Designing an antibody against nitrogen regulatory protein P-II

The target is P-II from Bacillota, a signalling protein that helps regulate nitrogen metabolism. Its site comprises helical I21, E22 and K23, loop residues G24, F25 and N26, and a helical face bearing E82, D83, Q85, K86, Q89, T90, E93 and V94.

Target sequence: MKEVWAVIRMNKVTQTKKALIEKGFNGLTAMKVMGRGHSLRDLDKIPDVEDKHEEREMLLESMLKGGRLIPKRLLLLVVPDEDVQKAVQTIIEVNKEGHSGDGKIFVLPVADAARVRTGDRGEEAI

Starting antibody Fv: VH: DVQLQESGPGLVKPSQSLSLTCTVTGYSITSARGSNWIRQFPGNKLEWMGYINNNGYIAYNPSLKSRISITRDTSKNQFFLQLNSVTTEDTATYYCAIEGSSFGYWGQGTLVTVSA VL: DIVLTQSPTIMSVSPGEKVTLTCSASSSISKYMIYWYQQKPGSSPKVWIYSGSKLASGVPARFSGSGSGTSYSLTISSMEAEDAASYFCLQDGLSTRTFGGGTKLELK

Predicted structure:
Amino acid sequence: MKEVWAVIRMNKVTQTKKALIEKGFNGLTAMKVMGRGHSLRDLDKIPDVEDKHEEREMLLESMLKGGRLIPKRLLLLVVPDEDVQKAVQTIIEVNKEGHSGDGKIFVLPVADAARVRTGDRGEEAI
Amino acid sequence: DVQLQESGPGLVKPSQSLSLTCTVTGYSITSARGSNWIRQFPGNKLEWMGYINNNGYIAYNPSLKSRISITRDTSKNQFFLQLNSVTTEDTATYYCAIEGSSFGYWGQGTLVTVSA
Amino acid sequence: DIVLTQSPTIMSVSPGEKVTLTCSASSSISKYMIYWYQQKPGSSPKVWIYSGSKLASGVPARFSGSGSGTSYSLTISSMEAEDAASYFCLQDGLSTRTFGGGTKLELK
Repeated sequence: MKEVWAVIRMNKVTQTKKALIEKGFNGLTAMKVMGRGHSLRDLDKIPDVEDKHEEREMLLESMLKGGRLIPKRLLLLVVPDEDVQKAVQTIIEVNKEGHSGDGKIFVLPVADAARVRTGDRGEEAI
Repeated sequence: DVQLQESGPGLVKPSQSLSLTCTVTGYSITSARGSNWIRQFPGNKLEWMGYINNNGYIAYNPSLKSRISITRDTSKNQFFLQLNSVTTEDTATYYCAIEGSSFGYWGQGTLVTVSA
Repeated sequence: DIVLTQSPTIMSVSPGEKVTLTCSASSSISKYMIYWYQQKPGSSPKVWIYSGSKLASGVPARFSGSGSGTSYSLTISSMEAEDAASYFCLQDGLSTRTFGGGTKLELK
């Protein structure tokens, strides 16, 4: 088993989740994270919607204090070893624009898993 | 032990609909990353027709999209193919297949002949 | 649509010889999205190589997969009689899946 960690732009989260669901992946977890931006292009990609006030404030504060940390999303999923490349390639295809800041994907070993509802272990739990 | 079995009419007249059932035992179709229909023509060429996945998402081969429907019954652990407006060019062996990570388990196939 | 071309359609090989089966794509694809299937007469296809290079369970170590971009191959280091079968490549794309036309591998 492996954990796939994808650090991606906030404006790509919905599309990435949709593509993963269309490929049969589920059990996605998303977290707000802060990451270093490389260009002003990253500022243009932060959504300007009503419920994004916290992210916009965090960005502005970072810029004013001389830092360049910007809001990003961390997507997490745990997959069997044979599924890792399907998941990774799906994420790449949605997020790739050919620019710095398109994201990074890390693949980490997972020793075991347990489903709380059923007590299933290992791959049966994911 | 995982088994898939295709069932349905072996002979269909042109312009009618082809309907097949895949019955799956030993594996839940709600756990499969894809429940697929594939056909093999005389001359051995394979064609992926489409799937329904564990999340209920459906995708079709664009060449068939206007006349294909794939559905499932999760309580019976079955999934279904309907192909409308068939012609003799739809004569093929039809397979169902489910995947954990790839096309891992296949049925034995059922020959469907389209003939007047 | 991505087209997968397998040539030749039929290949005859003597026992013990190295075999290379090719699969050419009409556009670049990820090597991790290429699959190979083996089919013997009267049987359904079976996954043989997945993720471009990983052997399915029970596949002999004499088989390997390789390639990148538009060119992929399945190699048998030493042909055995049981390897006579049809071999198909598959690409598992974001929206569609496509089989190659297949190569029938025969024992001379």

All structures and changes in binding here come from prediction, not laboratory measurement. Numbering is sequential along each chain. Antibody residues are marked heavy or light, and unmarked residues are the target's. Each variant is built on and compared with the working design, the best so far.

1. Q: What does heavy S101T do in CDR-H3? A: It is predicted to be neutral. Threonine keeps the hydroxyl and adds a methyl, but rests against E82 just as serine does. The starting design stays.

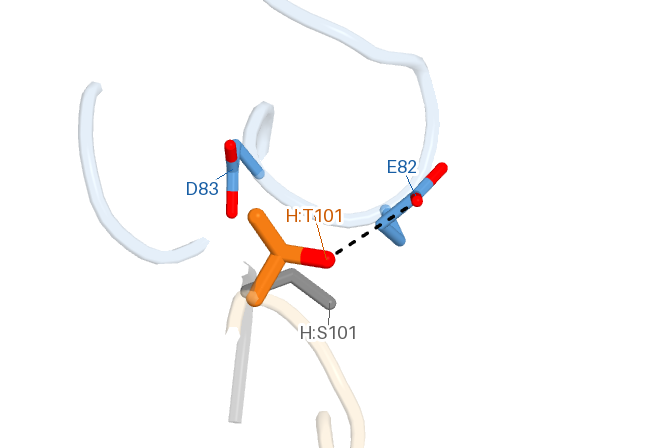
Heavy S101T beside E82 and D83, with the old side chain gray, the new one orange and target residues blue. Dashes in these pictures mark polar contacts in a single prediction; the discussion ignores those that don't recur across predictions.

2. Q: How do heavy R33K and light L94E fare together? A: The score is about level, so neither is kept. In CDR-H1, lysine preserves arginine's salt bridge to D83 but drops its hydrogen bond to the G24 backbone. In CDR-L3, glutamate trades packing on E93 for a backbone hydrogen bond to K23. Gains and losses may cancel.

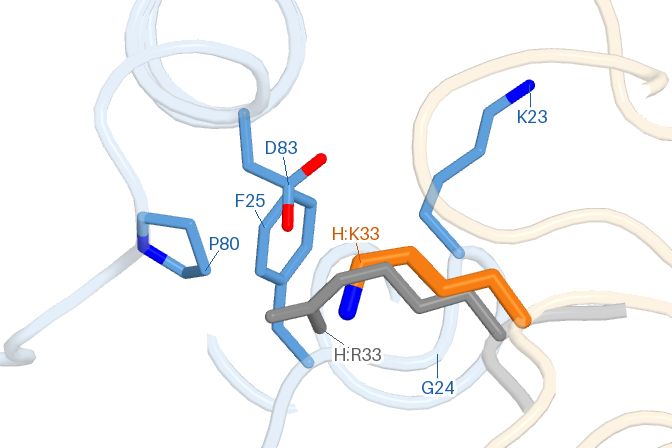
Heavy R33K with K23, G24, F25, P80 and D83.

3. Q: What follows from heavy Y57L in CDR-H2? A: A predicted loss, and the edit is dropped. Tyrosine lies against E22, whereas the leucine variant cannot be placed reliably on the target. The flat ring may matter, though no dependable new contacts can confirm this.

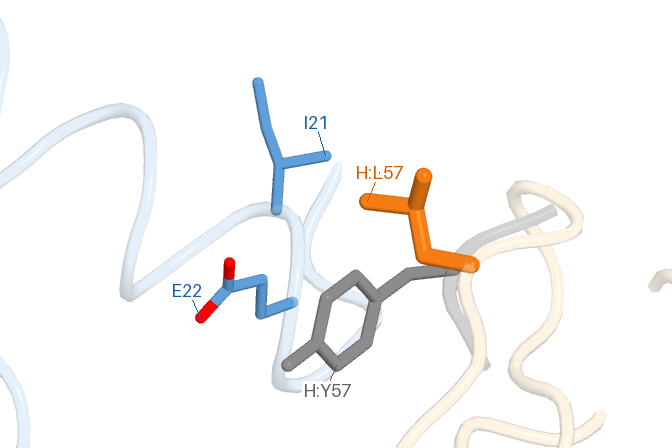
Heavy Y57L near I21 and E22.

4. Q: What about heavy N54Y with light Y50E? A: The calculation strongly disfavors the pair, which is discarded. Heavy N54 in CDR-H2 hydrogen-bonds to the G24 backbone, while light Y50, a framework residue, grazes E82. Crowding or charge repulsion is conceivable, but the variant's position on the target is too uncertain to tell.

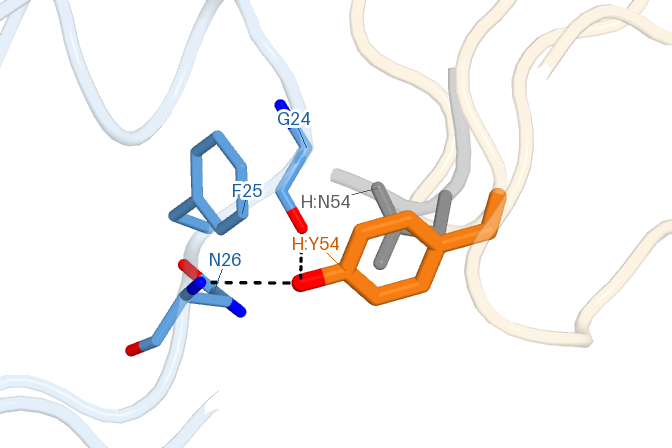
Heavy N54Y near G24, F25 and N26.

5. Q: How does heavy Y51N combine with light S51M? A: The pair is predicted to be harmless but brings no advance, and is not kept. Asparagine loses tyrosine's hydrogen bond to the E22 backbone. In CDR-L2, the longer methionine settles against Q85, which serine only brushes, perhaps compensating.

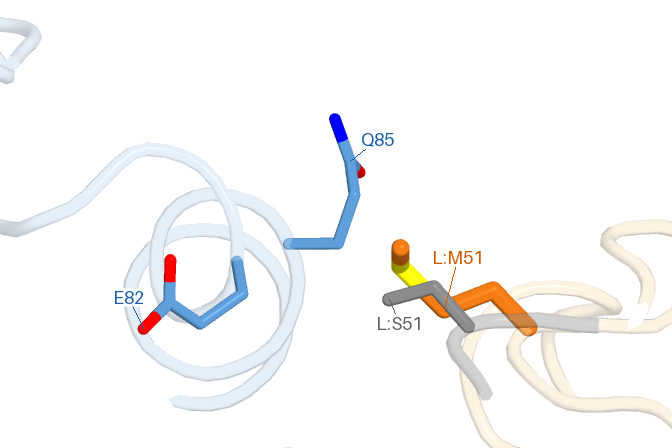
Light S51M near E82 and Q85.

6. Q: What happens with heavy R33K and heavy G34F? A: The variant is superior by the score and becomes the working design. Lysine holds the D83 salt bridge, and phenylalanine packs against K23, where glycine makes no lasting contact. Heavy S101 and light Y35 gain hydrogen bonds to D83 and K86. Those also appear in variant 2, so the ring against lysine's hydrocarbon stem is the likelier contributor, though it is never tested alone.

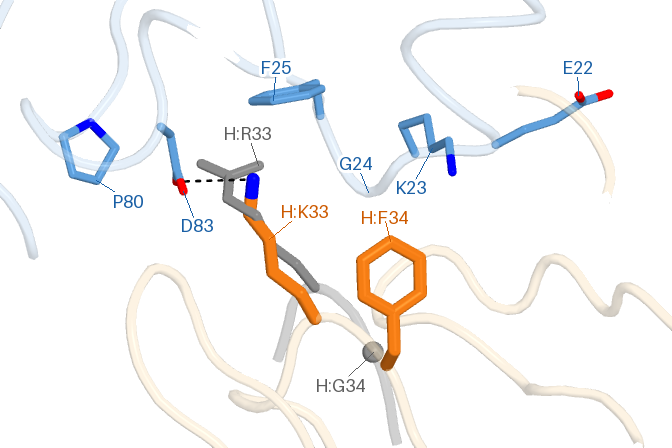
Heavy R33K and G34F with E22, K23, G24, F25, P80 and D83.

7. Q: What comes of heavy A59K plus heavy S101T? A: A predicted gain, and both carry forward. In CDR-H2, lysine reaches E22 to form a salt bridge that alanine cannot. Threonine keeps serine's contacts with E82 and D83, while heavy S102 gains a hydrogen bond to E82. Since heavy S101T was neutral earlier, the new charge pair is the more plausible cause.

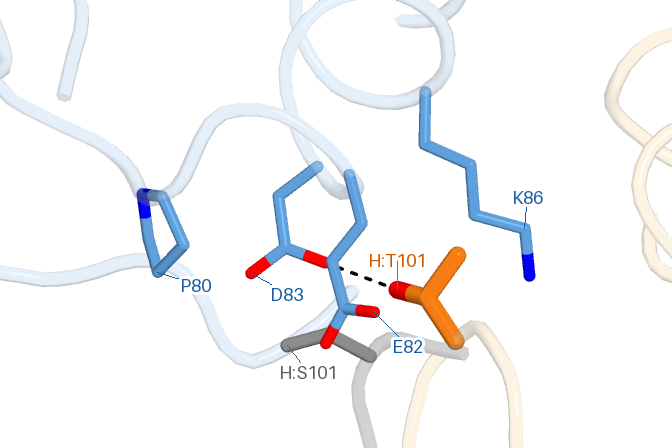
Heavy S101T with P80, E82, D83 and K86.

8. Q: How do heavy N53Q and light L94F perform? A: They are predicted to be deleterious together and are set aside. The longer glutamine exchanges a hydrogen bond to the E22 backbone for one to N26, and heavy N54 and N55 lose backbone bonds too. Phenylalanine packs on E93 as leucine does, so the disturbed CDR-H2 network may be responsible.

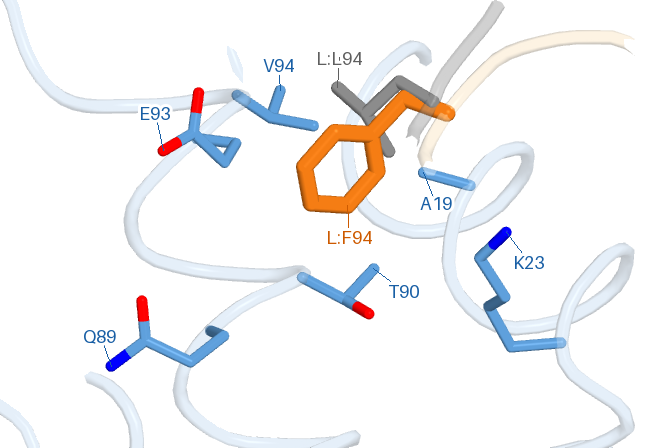
Light L94F with A19, K23, Q89, T90, E93 and V94.

9. Q: And heavy Y51N with light L94W? A: This variant is far inferior by the score and is dropped. The bond to the E22 backbone goes again, and tryptophan scarcely reaches E93, against which leucine packs. Variant 5 tolerated heavy Y51N, hinting that tryptophan fits poorly, but the background and accompanying edit differ.

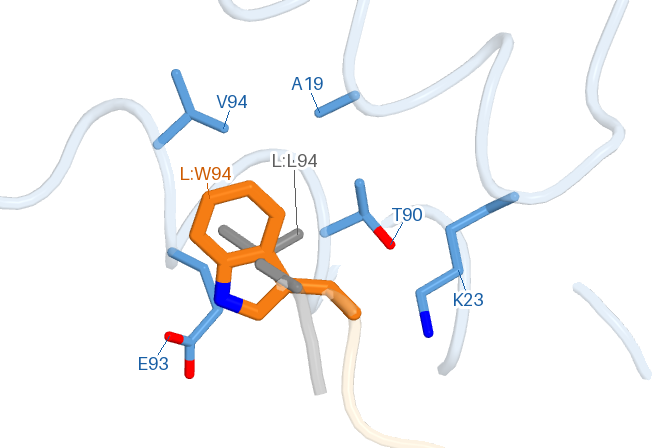
Light L94W with A19, K23, T90, E93 and V94.

10. Q: What is the effect of heavy N53D and heavy N55W? A: A large predicted loss, so neither stays. The asparagines hydrogen-bond to the backbone of I21, E22 and F25. Aspartate bonds to N26 instead, tryptophan leans on N26 and G27, and heavy N54 leaves G24. Neither replacement has asparagine's compact amide donor, which probably suits exposed backbone carbonyls.

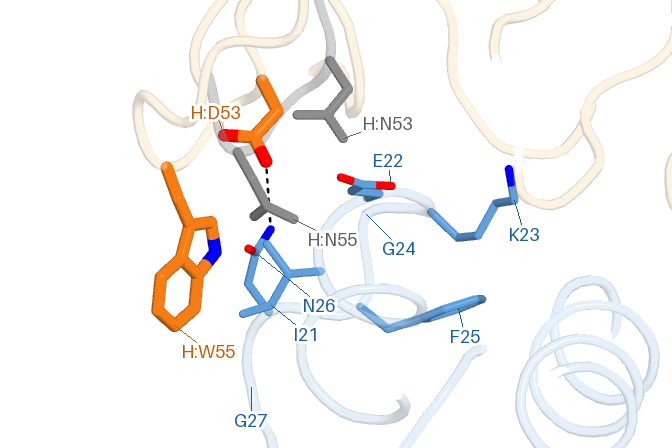
Heavy N53D and N55W with the target stretch from I21 to G27.

11. Q: What does light M33W do in CDR-L1? A: It is predicted to be beneficial and joins the working design. Methionine touches K86 and Q89. Tryptophan keeps these, extends to K23 and E93, and hydrogen-bonds to E93. Its broad ring seems well matched to these long side chains, with its ring NH available to the carboxylate.

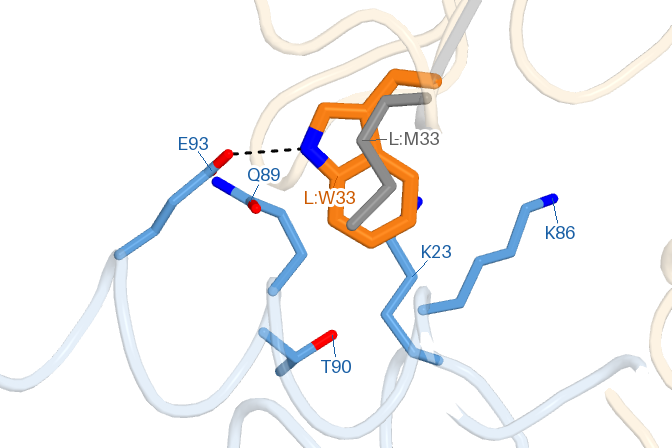
Light M33W with K23, K86, Q89, T90 and E93.

12. Q: How does heavy N54Y fare alone? A: It is disfavored by the calculation and not kept. Tyrosine retains the contacts with G24, but neighbouring heavy N55 loses its bonds to the I21 and F25 backbone. The added bulk apparently unsettles the loop, which may also explain part of variant 4's result.

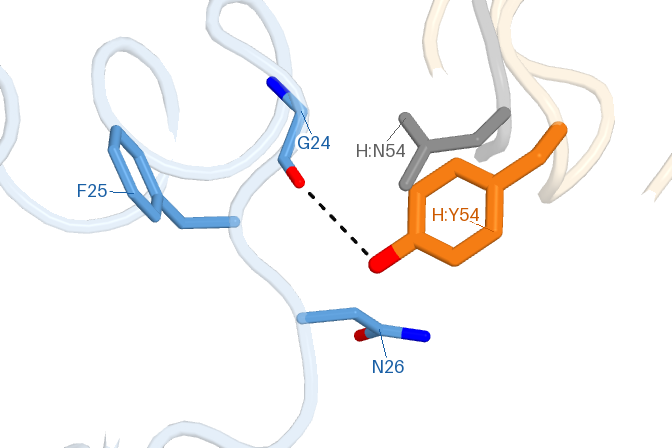
Heavy N54Y beside G24, F25 and N26.

13. Q: What about light G93E in CDR-L3? A: The edit is predicted to be harmful and is discarded. Glycine's backbone hydrogen bond to K23 disappears, and the new glutamate sits near the target's own E93. Light D92 also loses its salt bridge to K86, suggesting that repulsion or crowding shifts the loop.

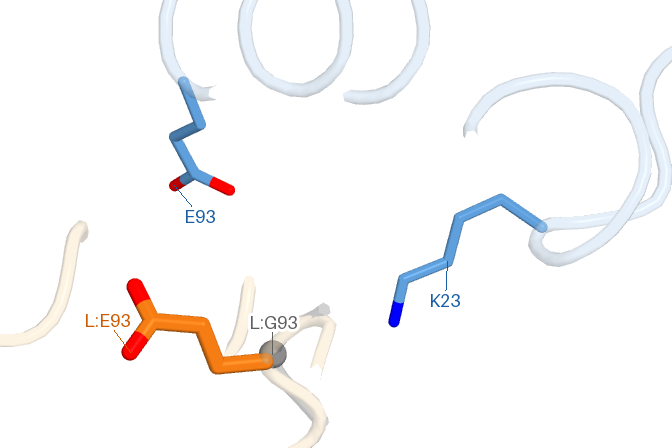
Light G93E near target K23 and E93.

14. Q: What results from heavy Y57H with light W33H? A: The pair is inferior by the score, and the working design stands. The heavy-chain histidine touches I21 instead of packing and hydrogen-bonding with E22. The light-chain histidine keeps the E93 bond but loses packing on K23 and Q89. Both smaller rings give up contacts, so either could contribute.

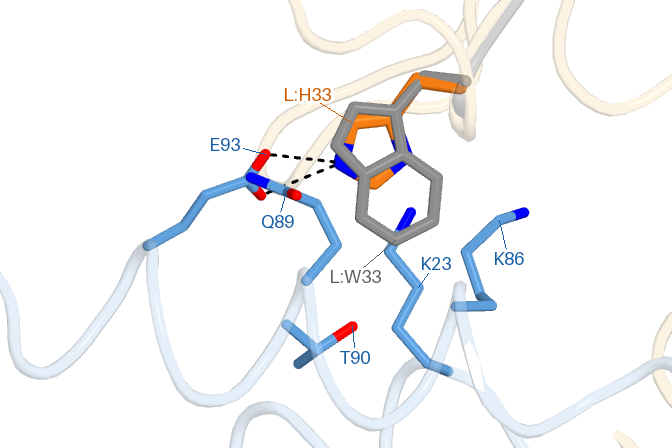
Light W33H with K23, K86, Q89, T90 and E93.

The best design overall is variant 11, carrying heavy R33K, G34F, A59K and S101T with light M33W. It is far superior to the start by the score, and its modelled interface is confident.

Final sequence: VH: DVQLQESGPGLVKPSQSLSLTCTVTGYSITSAKFSNWIRQFPGNKLEWMGYINNNGYIKYNPSLKSRISITRDTSKNQFFLQLNSVTTEDTATYYCAIEGTSFGYWGQGTLVTVSA VL: DIVLTQSPTIMSVSPGEKVTLTCSASSSISKYWIYWYQQKPGSSPKVWIYSGSKLASGVPARFSGSGSGTSYSLTISSMEAEDAASYFCLQDGLSTRTFGGGTKLELK

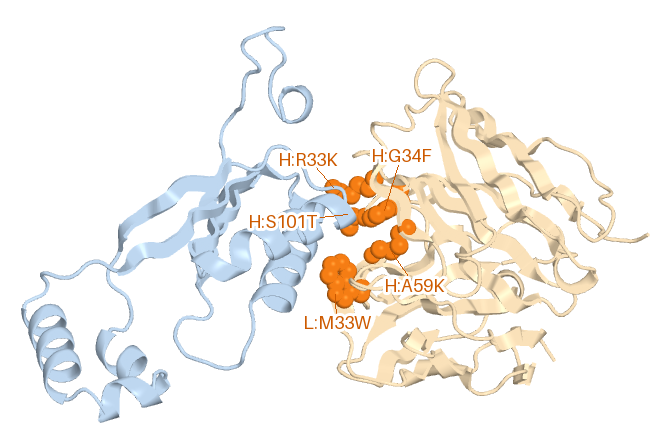
The whole final complex, with the target pale blue, the antibody pale orange and side chains that differ from the start as orange spheres.

For this target, the predictions favor compact amides at heavy 53, 54 and 55 to bond with the backbone from I21 to F25, and tyrosine at heavy 57 against E22. They favor complementary charges: lysines at heavy 33 and 59 for D83 and E22, and aspartate at light 92 for K23 and K86. Phenylalanine at heavy 34 covers K23, while tryptophan at light 33, the one gain isolated to a single edit, spans K23, K86, Q89 and E93. Small hydroxyl side chains at heavy 101 and 102 meet D83 and E82.

The predictions argue against bulk in the asparagine cluster, leucine at heavy 57 and glutamate at light 93. More tentatively, since these were tried only in pairs, they discourage aromatic rings at light 94 and histidine at heavy 57 or light 33.